# Designing a nanobody against ribosomal protein bS6c

The target is the small ribosomal subunit protein bS6c from Florideophyceae.

Target sequence: MNLNQYEIIYILKPDVTEAVNLELVNSYKSLLKKNGGQNIVVQHRGRRHLSYNISQYYDGIYVQVNYESNGSLVGIIEKSMRFNENILRYLTVKKS

Starting nanobody, numbered sequentially along the chain: EVQLVESGGGLVQAGGSLRLSCVASGIKIDDMAVAWYRQPPGNERDWVATITPFSISYADSVKGRFTVSRDNAKNTLYLQMNSLEPEDTATYYCWDAFDKIWGQGTLVTVSS

Structure prediction before any mutation:
């Protein structure tokens, strides 16, 4: 089975606490693993100024997640992120 | 509203070079995650390259020949294409991963 590499970047509201951030990371890692995601790597990219404000926010907390999957998982994880009130923006790009 | 406009396509001989541009409006490219895709005549759209704030990646078929870059002052992303081959003939599209918006495309024809 050929796996593709994907990269998620999601941006949290700047007032999200470290505890909530960690809970979200653990939740998304679990969702990815449950649905066949492999080689999951999370990198916290920290608070960054947004070049294009989102709603009323000019800053956001960036989290990068890399994983491998056969492709069907992108819709599942992005649906979960779309409904999370703490997430300002998210995207997935193909890496391989 | 966010718009992407590709340009720079044209006819070029095999072995030649061409630089494509993707000009963004309605969003600043500093935070953009953009992918380049290409659609050969009569075929499906193929992934070419991706640039994000944290990484750049390329399809195996273009590694070492194509380079993605950005110019924040001009709000423009570039695809530098070197050592072009006839199989690189396609309409090239940029795609904004945040807003899920495609550009209109620019045609590249590589003659032998």
């Amino acid at each position: 089975m050929n796996l593709n590499q994907y990269e998620i970047i999601y941006i949290l509201k700047p007032d999200v606490t470290e505890a909530v951030n960690l809970e979200l990371v653990n939740s998304y890692k679990s969702l990815l693993k449950k649905n066949g995601g492999q080689n999951i790597v999370v990198q916290h990219r920290g608070r960054r100024h947004l070049s294009y404000n989102i709603s009323q926010y000019y800053d956001g907390i960036y989290v990068q997640v890399n994983y491998e999957s056969n492709g069907s998982l992108v819709g599942i994880i992005e649906k979960s992120m779309r409904f999370n009130e703490n997430i300002l923006r998210y995207l997935t790009v193909k890496k391989s | 509203e966010v718009q992407l406009v590709e340009s720079g396509g044209g006819l070029v001989q095999a072995g030649g070079s061409l630089r494509l541009s993707c000009v963004a409006s309605g969003i600043k490219i500093d935070d953009m995650a953009v992918a380049w895709y290409r659609q050969p005549p009569g075929n499906e759209r193929d992934w070419v390259a991706t640039i994000t704030p944290f990484s750049i990646s390329y399809a195996d078929s273009v590694k070492g020949r194509f380079t993605v870059s950005r110019d924040n002052a001009k709000n423009t992303l570039y695809l530098q294409m070197n050592s072009l081959e006839p199989e690189d003939t396609a309409t090239y599209y940029c795609w904004d991963a945040f807003d899920k918006i495609w550009g209109q495309g620019t045609l590249v024809t590589v003659s032998s």

Every structure and binding outcome described here is a computational prediction, not a measurement.

## 1. I27W

Problem: Ile27, in the nanobody's CDR1, rests against target Tyr52. What does a tryptophan do here?

Solution: I27W is predicted to be neutral, and the starting design remains the incumbent, the best so far. Trp27 meets the same tyrosine, so its larger ring apparently finds nothing more to bury.

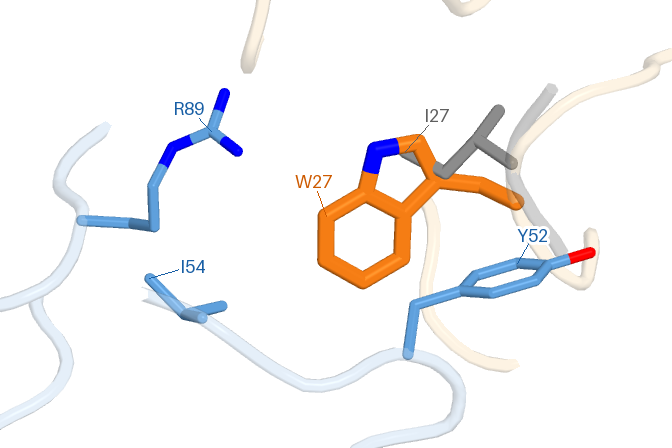
I27W beside target Tyr52, Ile54 and Arg89, with the old side chain gray, the new one orange and target residues blue. Each close-up shows one of several predicted models, with close polar atoms joined by dashes; the text counts only contacts that most of the models share.

## 2. S57F

Problem: Ser57 in CDR2 lies against Lys95, a target loop residue. How does phenylalanine compare?

Solution: The design scores below the incumbent and is dropped. The complex cannot be placed reliably, so its contacts are unknown. One possibility is that this spot has little room for a large side chain.

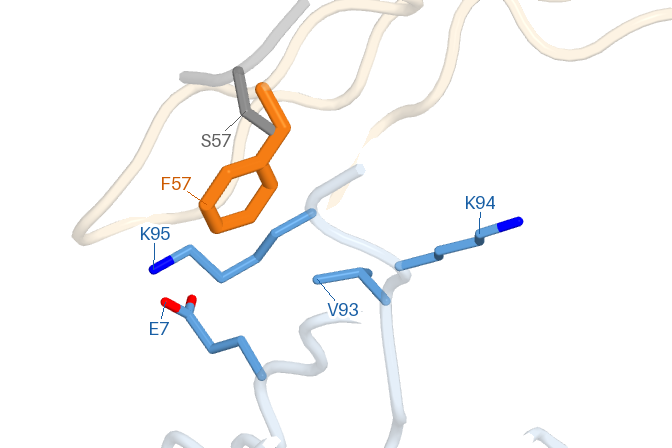
S57F with target Glu7, Val93, Lys94 and Lys95.

## 3. A97F

Problem: Ala97 in CDR3 touches Leu91 on a target strand. What happens when its methyl group gains a phenyl ring?

Solution: Predicted affinity falls, and alanine stays. No dependable binding geometry emerges. Phenylalanine suits leucine chemically, so the likelier difficulty is fitting it into the space alanine occupies.

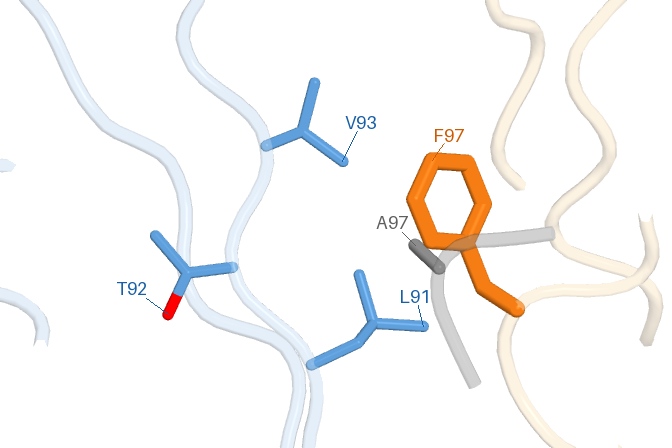
A97F near target Leu91, Thr92 and Val93.

## 4. D99N

Problem: Asp99 in CDR3 only grazes target Arg89. Does swapping its charge for a neutral amide matter?

Solution: The predicted effect is negligible, and the incumbent stands. Asn99 contacts target Tyr52, binder Phe98 reaches target Ile9 and Tyr90, and binder Lys28 gains a backbone hydrogen bond to target Ser51. Meanwhile, binder Trp47 leaves target Lys95 and Ser96, and binder Thr50 loses its hydrogen bond to target Lys94. The gains and losses seem to cancel.

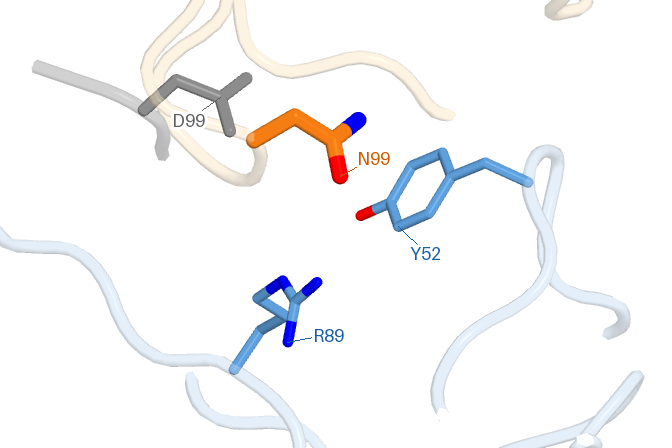
D99N alongside target Tyr52 and Arg89.

## 5. S55K

Problem: Ser55 in CDR2 hydrogen bonds to target Glu7 and Lys95. How does lysine fare between an acid and a base?

Solution: S55K is predicted to be strongly deleterious and is discarded. The modelled arrangement is too uncertain to interpret. A short hydroxyl can both donate and accept hydrogen bonds, whereas a long, positive side chain may crowd the site and repel Lys95.

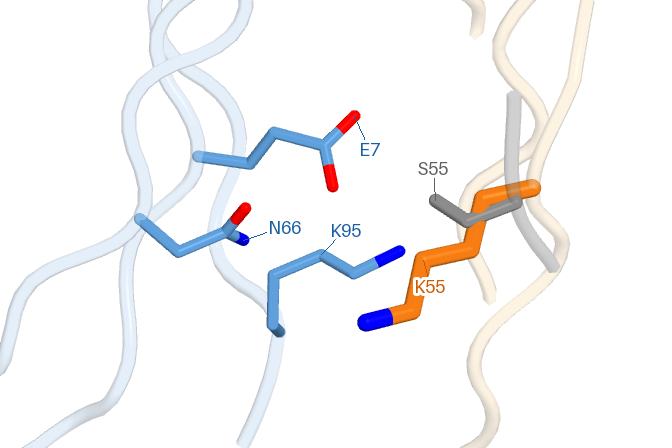
S55K laid onto the earlier design's pose, with target Glu7, Asn66 and Lys95.

## 6. F98W

Problem: Phe98 in CDR3 sits against target Ile11, Arg89 and Leu91. What comes of a larger aromatic?

Solution: Predicted affinity rises sharply, and this design becomes the incumbent. Trp98 keeps those partners, adds target Ile9 and Tyr90, and makes a backbone hydrogen bond with Arg89. Binder Thr52 also settles against target Glu7. The broader indole probably covers this largely hydrophobic strand surface more completely.

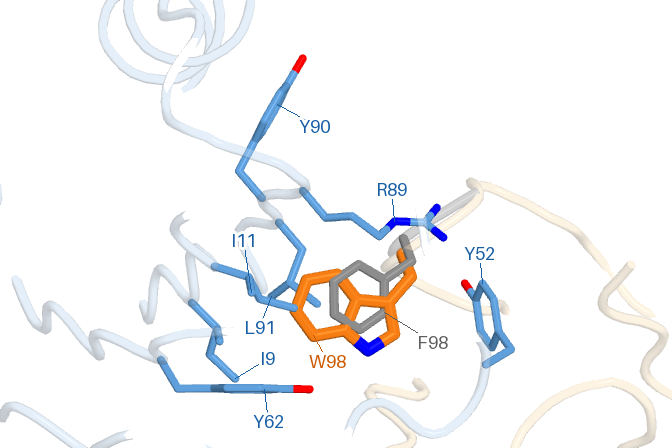
F98W among target Ile9, Ile11, Tyr52, Tyr62, Arg89, Tyr90 and Leu91.

## 7. F54S

Problem: Phe54 in CDR2 nestles among target Ile9, Arg45, Arg48, Tyr62 and Gln64. What if it becomes a small, polar serine?

Solution: The design scores far below the F98W incumbent, so phenylalanine is retained. The prediction settles on no trustworthy complex. Serine presumably cannot fill a site where a ring can lie against both hydrophobic residues and arginine side chains.

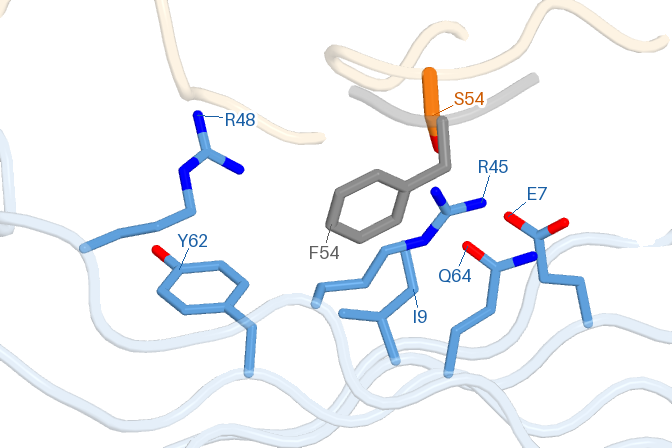
F54S surrounded by target Glu7, Ile9, Arg45, Arg48, Tyr62 and Gln64.

## 8. S57R

Problem: Binder Ser57 touches target Lys95. How does the long, charged arginine behave in its place?

Solution: The predicted effect is strongly negative, and the mutation is left behind. Arg57 still meets Lys95, and binder Thr52 picks up target Val93, but binder Asp31 loses the incumbent's hydrogen bond to target Tyr62. Like charges may repel, although the neutral phenylalanine also fared poorly here, which points to bulk as a shared cause.

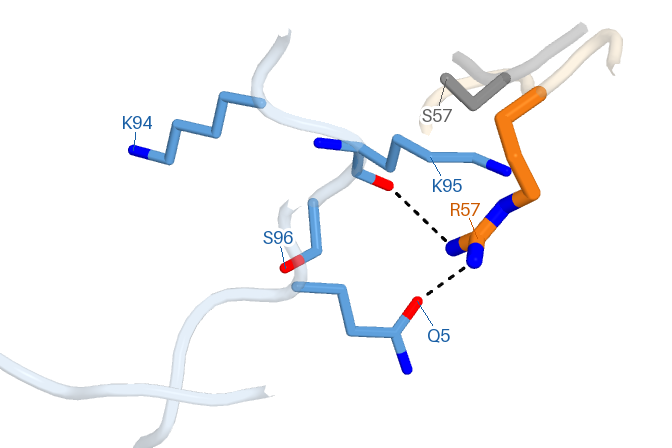
S57R next to target Gln5, Lys94, Lys95 and Ser96.

## 9. P53D

Problem: Pro53 in CDR2 brushes target Ile9 and Arg48. What does an acid do beside that arginine?

Solution: P53D is predicted to be deleterious and is not kept. Asp53 forms a salt bridge with Arg48, but binder Asp31 and Trp98 lose their hydrogen bonds to target Tyr62 and Arg89, respectively, and binder Thr52 eases away from target Glu7. Proline may hold the loop in a shape worth more than the new charge pair.

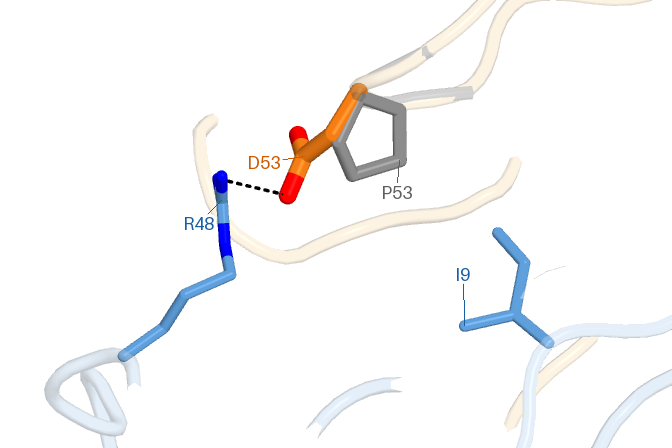
P53D with target Ile9 and Arg48.

## 10. A33Y

Problem: Ala33 in CDR1 contacts target Leu91. How does the interface respond to tyrosine?

Solution: Predicted affinity drops steeply, leaving the incumbent in place. Tyr33 reaches target Ile9 as well as Leu91, yet binder Thr52 loses its hydrogen bond and packing with target Glu7, and binder Asp31 its bond to target Tyr62. The ring likely wedges neighboring residues away from their partners.

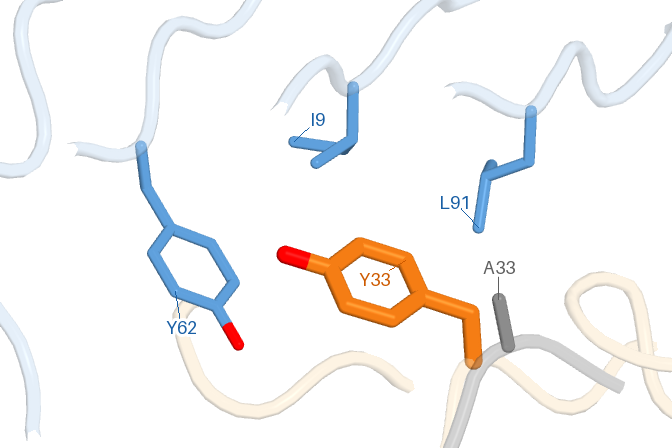
A33Y near target Ile9, Tyr62 and Leu91.

## 11. F54W

Problem: Binder Phe54 contacts target Ile9, Arg45, Arg48, Tyr62 and Gln64. How does tryptophan compare at this site?

Solution: It scores far below the incumbent and is set aside. Trp54 keeps most of these partners but loses Arg48, a modest change that does not fully explain so large a drop. Taken with the serine result, this suggests a site matched to phenylalanine's size and shape.

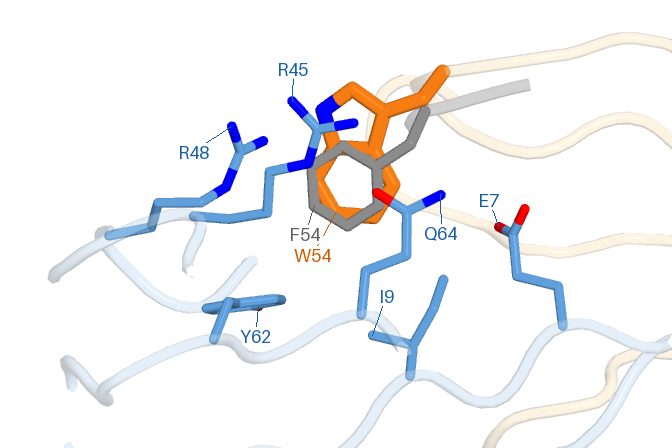
F54W amid target Glu7, Ile9, Arg45, Arg48, Tyr62 and Gln64.

## 12. T52W

Problem: Thr52 in CDR2 hydrogen bonds to target Glu7 and fits against both it and Ile9. What follows from putting tryptophan here?

Solution: The mutation is predicted to be highly deleterious, so threonine stays. The binder's placement becomes uncertain. Losing the hydroxyl that serves Glu7 while adding considerable bulk is a plausible cause.

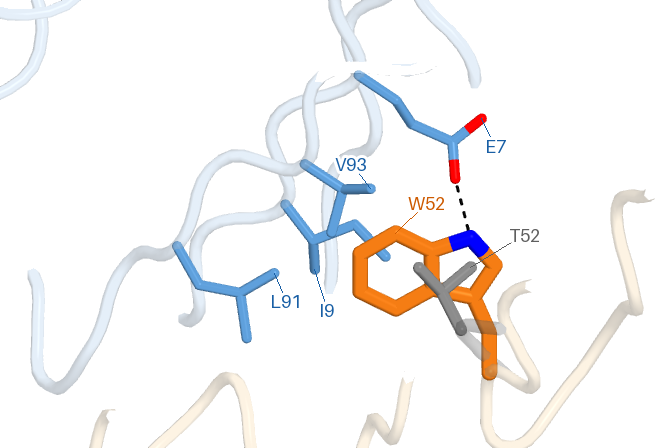
T52W with target Glu7, Ile9, Leu91 and Val93.

## 13. A97P

Problem: Binder Ala97 leans on target Leu91. What is the effect of proline, compact but rigid?

Solution: Predicted affinity falls a long way, and the incumbent is unchanged. Pro97 still touches Leu91, but binder Asp31 loses its bond to target Tyr62, and binder Trp47 its contact with target Lys95 and Ser96. Proline may distort the backbone next to Trp98. With phenylalanine also disfavored, this position seems to need an exact fit.

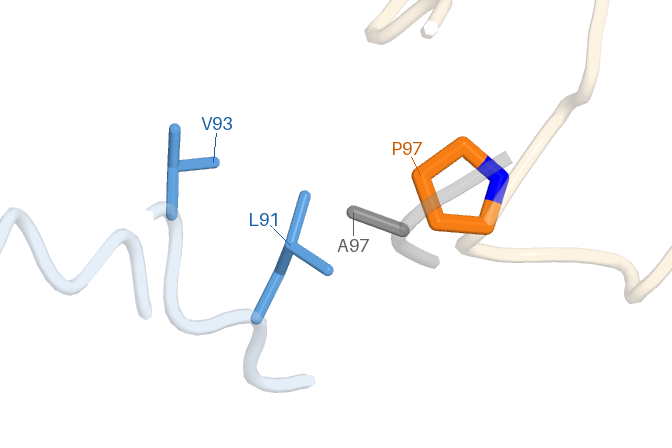
A97P beside target Leu91 and Val93.

## 14. T50K

Problem: Thr50 in CDR2 touches target Val93 and hydrogen bonds to the backbone of target Lys94. What does lysine make of this position?

Solution: The predicted effect is negative, and T50K is dropped. Lys50 keeps the hydrogen bond but loses Val93, while binder Trp47 slips off target Lys95. Threonine's short, branched side chain probably suits the valine better, and another positive charge may be unwelcome near the target's lysines.

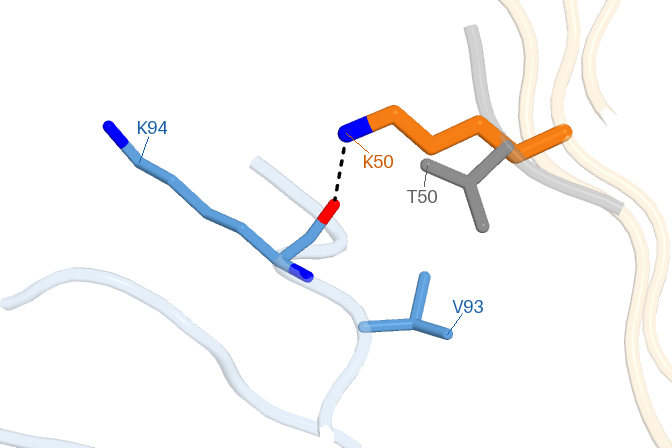
T50K against target Val93 and Lys94.

## 15. G26P

Problem: Gly26 in CDR1 makes only glancing contact with target Tyr52. Does stiffening it with proline change anything?

Solution: The design scores about level with the incumbent and does not replace it. Pro26 has no consistent target contact, as expected of a peripheral position. Binder Asp31 loses its bond to target Tyr62 here too, so that loss alone is unlikely to explain the earlier declines.

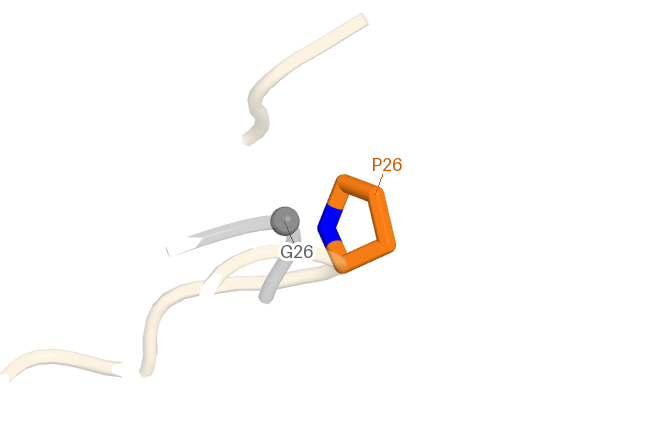
G26P, with no target residue close enough to be drawn.

## 16. K28T

Problem: Lys28 in CDR1 just skims Ser51, on a target loop. How does the shorter, uncharged threonine do?

Solution: K28T is predicted to be beneficial and joins F98W in the incumbent. Thr28 sits more firmly against Ser51. A compact side chain may settle onto this loop more readily than a long, flexible lysine.

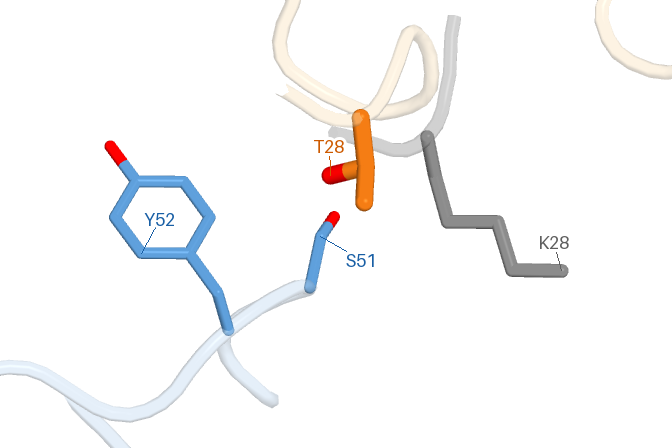
K28T next to target Ser51 and Tyr52.

## The resulting design

The best design overall is F98W+K28T, which scores far above the starting nanobody and has a confidently predicted interface.

Final sequence: EVQLVESGGGLVQAGGSLRLSCVASGITIDDMAVAWYRQPPGNERDWVATITPFSISYADSVKGRFTVSRDNAKNTLYLQMNSLEPEDTATYYCWDAWDKIWGQGTLVTVSS

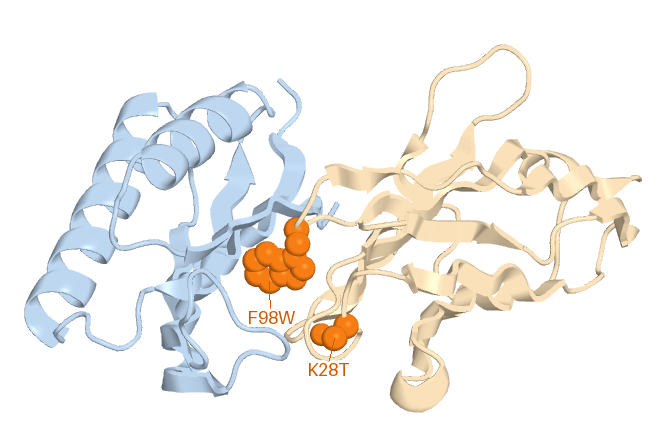
The whole final complex, with the target pale blue, the binder pale orange and the F98W+K28T side chains as orange spheres.

## What this target wants from a binder

The predictions favor aromatic anchors on the target's strands, each sized to its site. Binder position 98 prefers tryptophan, spread across target Ile9, Ile11, Arg89, Tyr90 and Leu91. Position 54 prefers phenylalanine, among target Ile9, Arg45, Arg48, Tyr62 and Gln64.

Around these anchors, the models favor small residues. Binder Ala33 and Ala97 are best left as they are, and Pro53 appears to support CDR2. Short hydroxyl side chains suit the polar spots: binder Thr52 and Ser55 at target Glu7, Ser55 and Ser57 at Lys95, Thr50 at Val93 and the Lys94 backbone, and Thr28 at Ser51.

The final model also has binder Trp47 along target Lys94 to Ser96, a hydrogen bond from binder Asp31 to target Tyr62, and salt bridges from binder Asp99 and Lys100 to target Arg89 and Glu78, respectively. The importance of these contacts is not established.

The predictions argue against bulk at binder positions 33, 52, 57 and 97, proline at 97, and long, positive side chains at 50, 55 and 57, near the target's lysines. They also caution against judging a mutation by one new contact, since a salt bridge or an extra ring can come at the expense of the surrounding fit.